The target is a chemokine interleukin-8-like domain-containing protein from Anguilliformes.

Target sequence (residues written without a prefix): MHNIWKCTMLVILLACGITAQLSKLRRPNKGTISCCQSVSKMPITYGVTGYKQQKANGRCVDAIIFYTEKGEVCSHPEAHWVKKKMNEVPMIP

Starting antibody Fv (H: for heavy, L: for light, each chain numbered sequentially): VH: EVQLQQSGPELVKPGASVKMSCKASGYTFTRAFAHWVKQKPGQGLEWIGFIHLESGWTKYNEKFKGKATLTSDKSSSTAYMELSSLTSKDSAVYYCARNGRGSFSLNYWGQGTTLTVSS VL: DVLMTQTPLSLPVSLGDQASISCRSSQSLVDEEGDNILEWYLQKPGQSPKLLIYKASTRASGVPDRFSGSGSGTDFTLKISRVEAEDLGVYYCFQDLLSPYTFGGGTKLEIK

The two are predicted to dock like this:
Amino acid sequence: MHNIWKCTMLVILLACGITAQLSKLRRPNKGTISCCQSVSKMPITYGVTGYKQQKANGRCVDAIIFYTEKGEVCSHPEAHWVKKKMNEVPMIP
Amino acid sequence: EVQLQQSGPELVKPGASVKMSCKASGYTFTRAFAHWVKQKPGQGLEWIGFIHLESGWTKYNEKFKGKATLTSDKSSSTAYMELSSLTSKDSAVYYCARNGRGSFSLNYWGQGTTLTVSS
Amino acid sequence: DVLMTQTPLSLPVSLGDQASISCRSSQSLVDEEGDNILEWYLQKPGQSPKLLIYKASTRASGVPDRFSGSGSGTDFTLKISRVEAEDLGVYYCFQDLLSPYTFGGGTKLEIK
């Protein structure tokens, strides 16, 4: 399912501005990220294989970064589902 | 069968520190959150904090910051709590508790460690 | 902090009666998945607490079906359909959604 990533079907108005806003909606990142600058409490409903912990530093915020089948996802450490998922998958150094 | 075995009772003087332990057996999973809970005699339960065994992440009830320090040794599946600058208000039973797989609730409880602080 | 208010503080019953214990939280206990993160524990005399109910209404493994939990948001109830002697002790509600995690003050179930 795609996501909603084509937030504007038509607006195709101007793809580049809208695409930049969509990248801020916490979609999975296919590559590695340098750090999470923001986090979401939205549950991950697809496969997760592990995580790493990020401590706040500069622009980077406290985060749990999940490794998923769709890339790395920046998750809020205090979300209840995040703590449960940290029980289920390993921490990757 | 999962068991949490806590260290034995402690009788200590005011101003001292104590470190108590909680070791799991029958439980080989090191991704658990280990919680600590205080119960003064004849009173209710108060959450102190947790330590996540795999990552070392700790979270404290603000009332216990500076009083309690949580550590762990995940290779031996043991959680520790150190209480410092003890006073008679710290006399209580202290429980450890851990979640089960796929949950965050307090599924397993130790037998409690009784701490008595007396002059 | 989330205040957890239990009523009654003491609940005298005869064996075989129904018992009902209330827990009210000062904030909603609904998590990101729509679950109510409210638990019930029983502490029998001289013992450690034991988990009875989690997610407001799900019985933990080995808990008899005479125990049932209900409620949502801020108002929760534990019911015991036919009290047995082994059910006596102190019942605590607990929330582990919002740090610091907090227990209710307890409800002592005792023989009248």

Every structure and binding outcome here comes from computation rather than experiment.

## Candidate 1: H:F29S

What happens when serine replaces this phenylalanine in CDR-H1?

Result: The change is expected to enhance affinity, and it joins the baseline. H:F29 has no consistent contact with the target, while H:S29 just grazes N87. So faint a contact hardly explains the gain; removing the ring may instead let the loop settle differently.

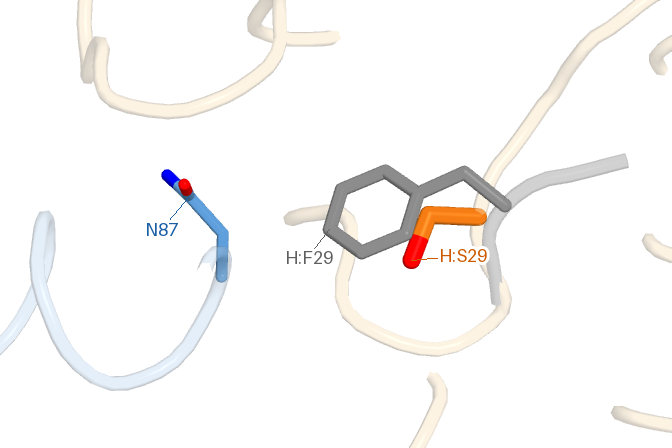
H:F29S near N87, with the old side chain in gray, the new one in orange and the target residue in blue. In every panel, a dashed line is a polar contact in that particular model; the text counts only contacts that most of the models share.

## Candidate 2: L:Y101A

How does trimming this CDR-L3 tyrosine to alanine affect the design?

Result: Computed binding goes down sharply, and no reliable complex is predicted. L:Y101 only brushes K83, so direct contact accounts for little of the loss. Its ring may support the neighboring loops where the chains meet. The tyrosine stays.

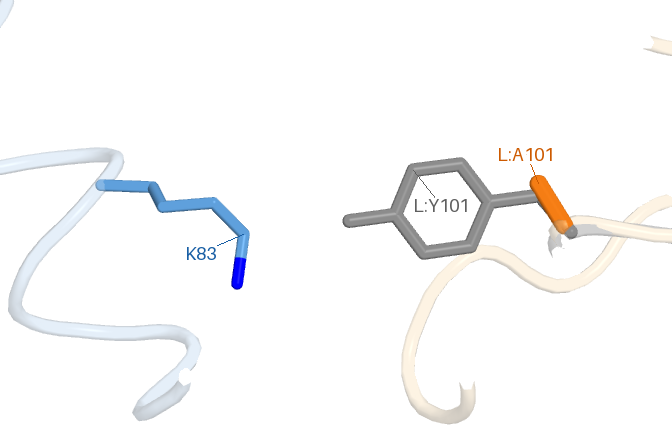
L:Y101A and target K83, with the variant laid onto the baseline pose.

## Candidate 3: L:D96R

What does reversing a charge in CDR-L3 do?

Result: The candidate underperforms badly in silico and is dropped. L:D96 lies at the edge of H80, and with arginine the binder's placement becomes uncertain. A long, positive side chain may crowd this spot or disturb the loop.

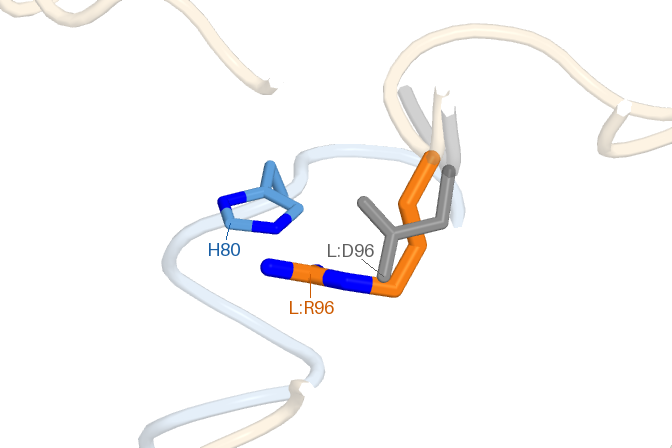
L:D96R beside target H80, overlaid on the baseline pose.

## Candidate 4: H:K59Y

Can tyrosine stand in for this lysine in CDR-H2?

Result: H:K59Y is expected to reduce affinity greatly. The lysine forms a salt bridge with E78, which a neutral tyrosine cannot reproduce. Losing that charge pair plausibly explains why no dependable pose emerges, and the baseline keeps its lysine.

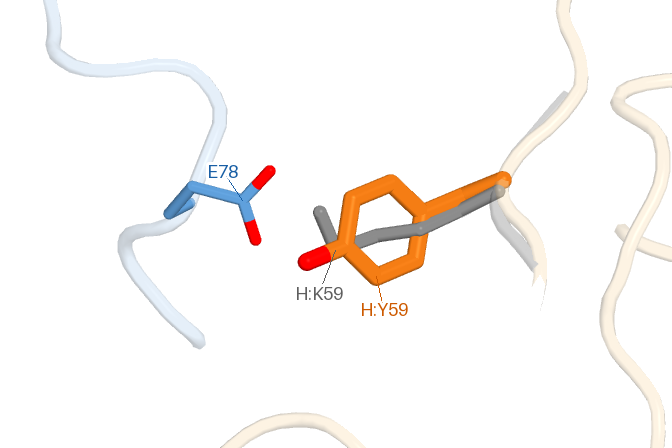
H:K59Y and target E78, with the variant placed on the baseline pose.

## Candidate 5: L:I37F

How does an aromatic ring fare in place of this CDR-L1 isoleucine?

Result: Computed binding goes down steeply, so the change is set aside. L:I37 rests against H80, whereas the phenylalanine variant has no trustworthy pose. Aromatic rings can stack with histidine, but this space may be too tight for one.

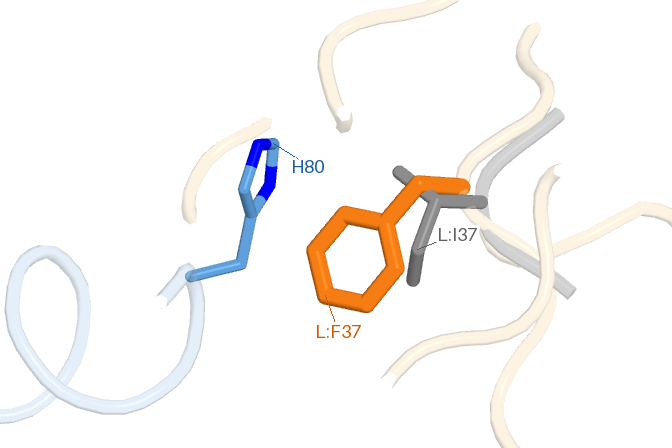
L:I37F next to target H80.

## Candidate 6: H:W57E

What follows from exchanging the CDR-H2 tryptophan for glutamate?

Result: This candidate falls far below the baseline in silico and is discarded. H:W57 spreads its ring across P77, K83 and M86; with glutamate, the complex cannot be modelled with confidence. The change probably strips away nonpolar contact while bringing a negative charge near E78.

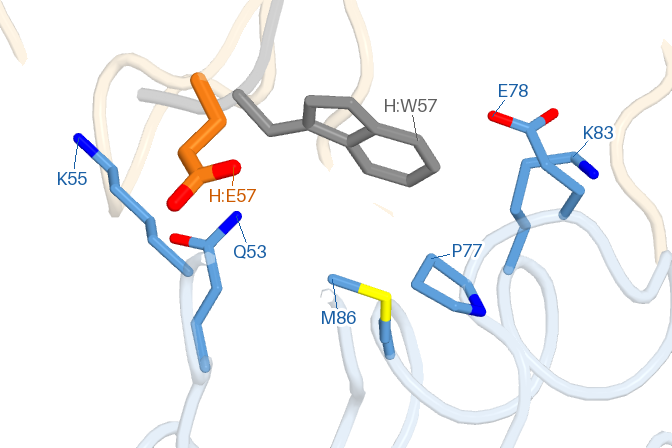
H:W57E on the baseline pose, with target Q53, K55, P77, E78, K83 and M86.

## Candidate 7: H:F33E

Does glutamate suit this phenylalanine position in CDR-H1?

Result: The change is expected to reduce affinity severely. H:F33 lies against K83 and M86, and without it the binding arrangement is unresolved. Glutamate could in principle pair with K83, but the site appears to favor a ring against the methionine and the lysine's hydrocarbon stem. Phenylalanine remains.

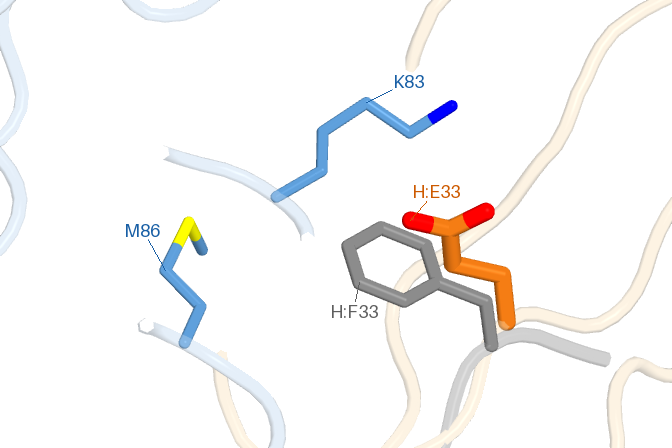
H:F33E with target K83 and M86.

## Candidate 8: L:D96S

What if the CDR-L3 aspartate becomes a small, neutral serine?

Result: Computed binding goes down by a wide margin, leaving the baseline unchanged. As with arginine, no convincing pose is found, so bulk alone cannot explain both outcomes. The aspartate's marginal contact with H80 offers little explanation; its carboxylate may organize the loop or contribute useful negative charge.

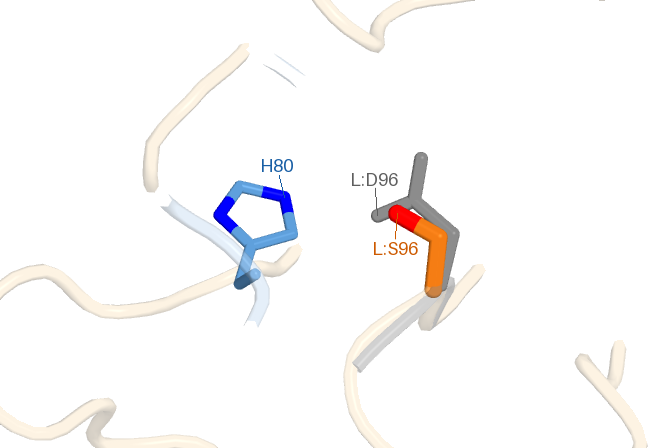
L:D96S near target H80, superimposed on the baseline pose.

## Candidate 9: L:I37L

How much does swapping isoleucine for its isomer in CDR-L1 matter?

Result: The leucine variant strongly underperforms in silico and is not kept. L:L37 still sits against H80, but the hydrogen bond from the H:S103 backbone to N87 disappears. Together with the phenylalanine outcome, this suggests that isoleucine's branched shape helps position the surrounding loops, and that hydrophobicity alone is insufficient.

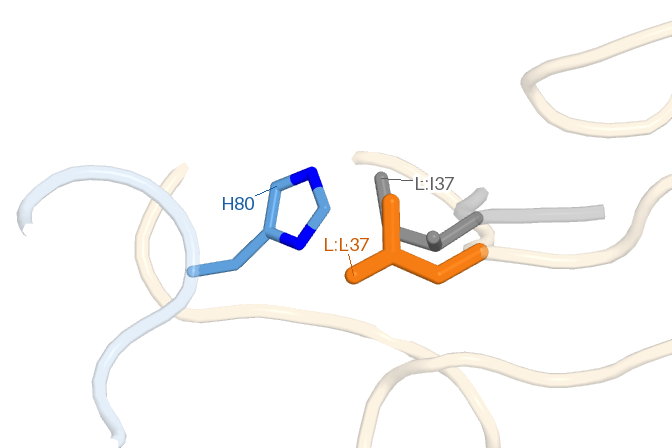
L:I37L beside target H80.

## Candidate 10: H:F104W

What comes of enlarging this CDR-H3 ring to tryptophan?

Result: H:F104W is expected to reduce affinity, so phenylalanine stays. Tryptophan keeps the contacts with H80 and K83 and reaches K84, while L:D31 newly meets H80. However, the H:S103 backbone loses its hydrogen bond to N87, and L:E32 parts from K41. The larger ring seems to gain surface at the cost of the fit nearby.

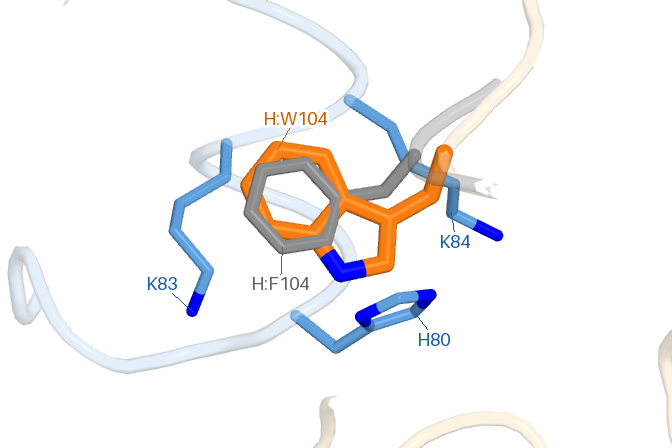
H:F104W with target H80, K83 and K84.

## Candidate 11: L:E32I

How does the design respond when this CDR-L1 glutamate becomes isoleucine?

Result: Computed binding goes down heavily, and the change is rejected. L:E32 nestles against K41, P43, A79 and W81 and hydrogen-bonds to the H80 backbone. Isoleucine's side chain can neither accept a hydrogen bond nor complement the nearby lysine's charge, which may be why the variant has no settled pose.

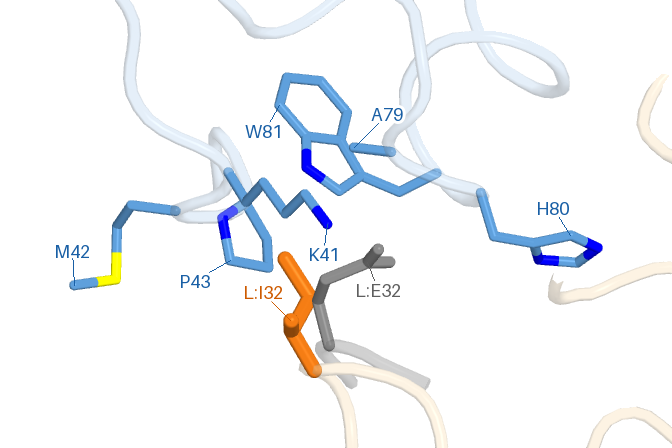
L:E32I laid onto the baseline pose, with target K41, M42, P43, A79, H80 and W81.

## Candidate 12: H:R31Y

Can tyrosine take the place of this arginine in CDR-H1?

Result: The candidate underperforms markedly in silico, and arginine is retained. H:R31 runs along N87, V89 and P90 and hydrogen-bonds to the V89 backbone. Tyrosine gives no reliable complex, perhaps because its rigid ring cannot follow that stretch of the target as flexible arginine does.

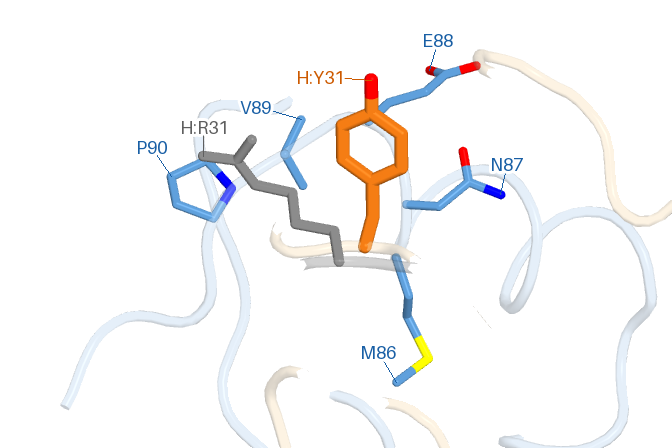
H:R31Y on the baseline pose, alongside target M86, N87, E88, V89 and P90.

## Candidate 13: H:F104E

What does an acidic side chain do at this CDR-H3 position?

Result: It is expected to reduce affinity drastically and is not adopted. The phenylalanine lies against H80 and K83, while the glutamate variant cannot be placed with any certainty. As at H:F33, an opposite charge near K83 appears to be a poor substitute for an aromatic surface.

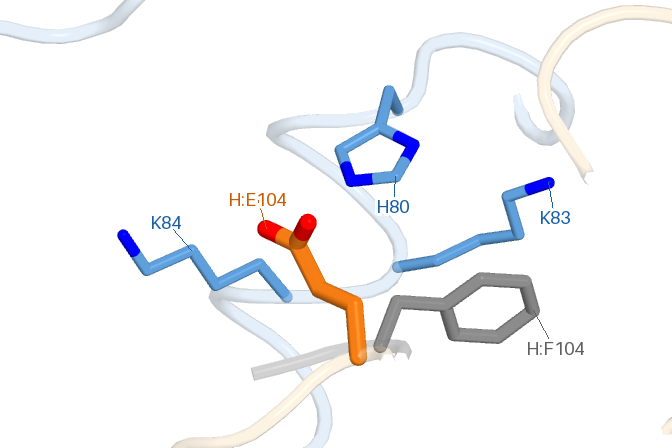
H:F104E near target H80, K83 and K84.

## Candidate 14: H:W57S

What happens if the CDR-H2 tryptophan shrinks to serine?

Result: Computed binding goes down, though less than with glutamate. H:S57 makes a hydrogen bond to Q53 but gives up the tryptophan's contacts with P77, K83 and M86. Both substitutions point to the value of the broad ring, with serine perhaps milder because it adds no charge. Tryptophan stays.

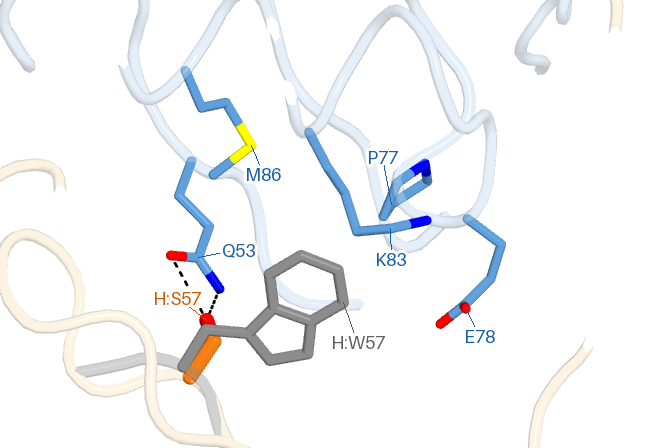
H:W57S with target Q53, P77, E78, K83 and M86.

## Candidate 15: H:G100A

What is the effect of adding a methyl group at this CDR-H3 glycine?

Result: The candidate outperforms the baseline in silico, and H:G100A is carried forward with H:F29S. Like glycine, alanine only skims N87. The difference appears next door, where H:R101 now leans on E88 and hydrogen-bonds to its backbone. Alanine restricts backbone flexibility and may favor a loop shape that presents this arginine to the target.

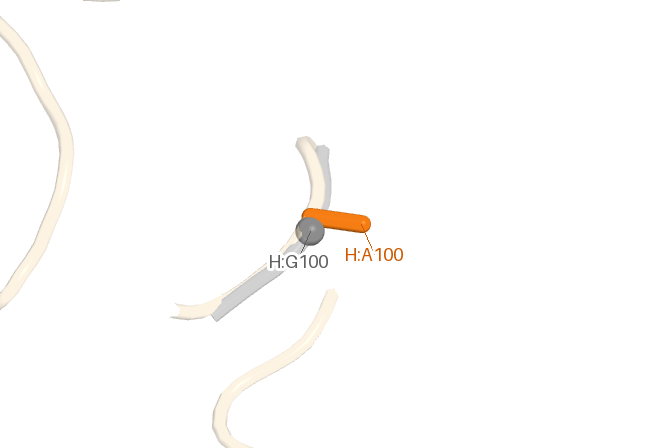
H:G100A, with no target residue close enough to be drawn.

## Candidate 16: H:F104P

How does proline fare in place of the CDR-H3 phenylalanine?

Result: Computed binding goes down dramatically, so the baseline stands. The phenylalanine rests on H80 and K83, but the proline variant has no credible pose. Proline removes the aromatic surface and constrains the backbone beside H:S103, and either effect could contribute.

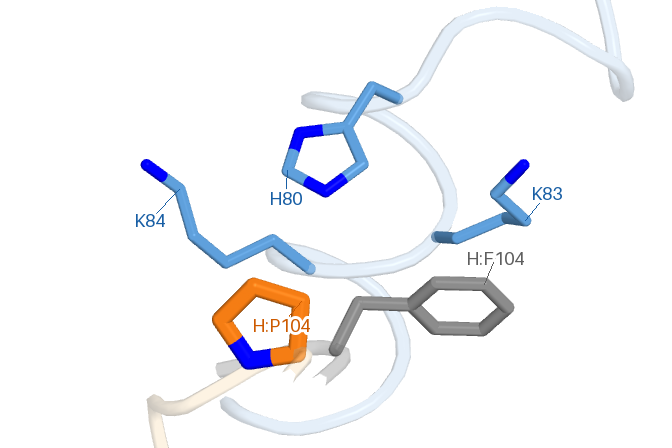
H:F104P with target H80, K83 and K84.

## The final design

The best design combines H:F29S and H:G100A. It far outperforms the starting antibody in silico, and its interface is predicted with confidence.

Final sequence: VH: EVQLQQSGPELVKPGASVKMSCKASGYTSTRAFAHWVKQKPGQGLEWIGFIHLESGWTKYNEKFKGKATLTSDKSSSTAYMELSSLTSKDSAVYYCARNARGSFSLNYWGQGTTLTVSS VL: DVLMTQTPLSLPVSLGDQASISCRSSQSLVDEEGDNILEWYLQKPGQSPKLLIYKASTRASGVPDRFSGSGSGTDFTLKISRVEAEDLGVYYCFQDLLSPYTFGGGTKLEIK

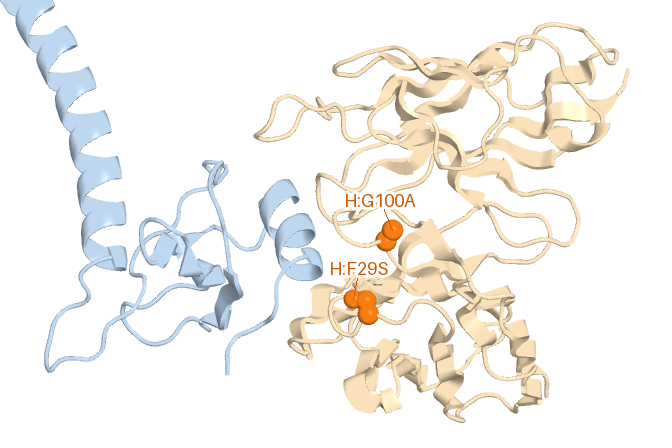
The whole final complex, with the target in pale blue, the binder in pale orange and the changed side chains H:S29 and H:A100 as orange spheres.

## What this target wants from a binder

The predictions favor aromatic side chains against the target's helical H80, K83 and M86: phenylalanine at H:F33 and H:F104, and tryptophan at H:W57, which also covers P77. Shape matters around H80, where L:I37 is preferred to both leucine and phenylalanine. H:F50, H:H52 and L:L97 also contact this helix but are untested.

Around this center, the models favor specific polar partners: positive H:K59 for E78, acidic L:E32 near K41 and the H80 backbone, and long, flexible H:R31 along N87, V89 and P90. In the final model, the H:G102 and H:S103 backbones hydrogen-bond to N87, and H:R101 engages E88. The L:E33 salt bridge to K84 and the H:E54 hydrogen bond to the M91 backbone add further links, though neither is probed by a change.

The predicted gains come from small residues at the fringe of the interface, H:S29 and H:A100, which probably act through loop shape. The predictions argue against trading the contacting rings for acids or small residues, enlarging H:F104, or making the polar anchors more hydrophobic. They also favor keeping L:D96 and L:Y101, which matter to computed binding far more than their light contacts suggest.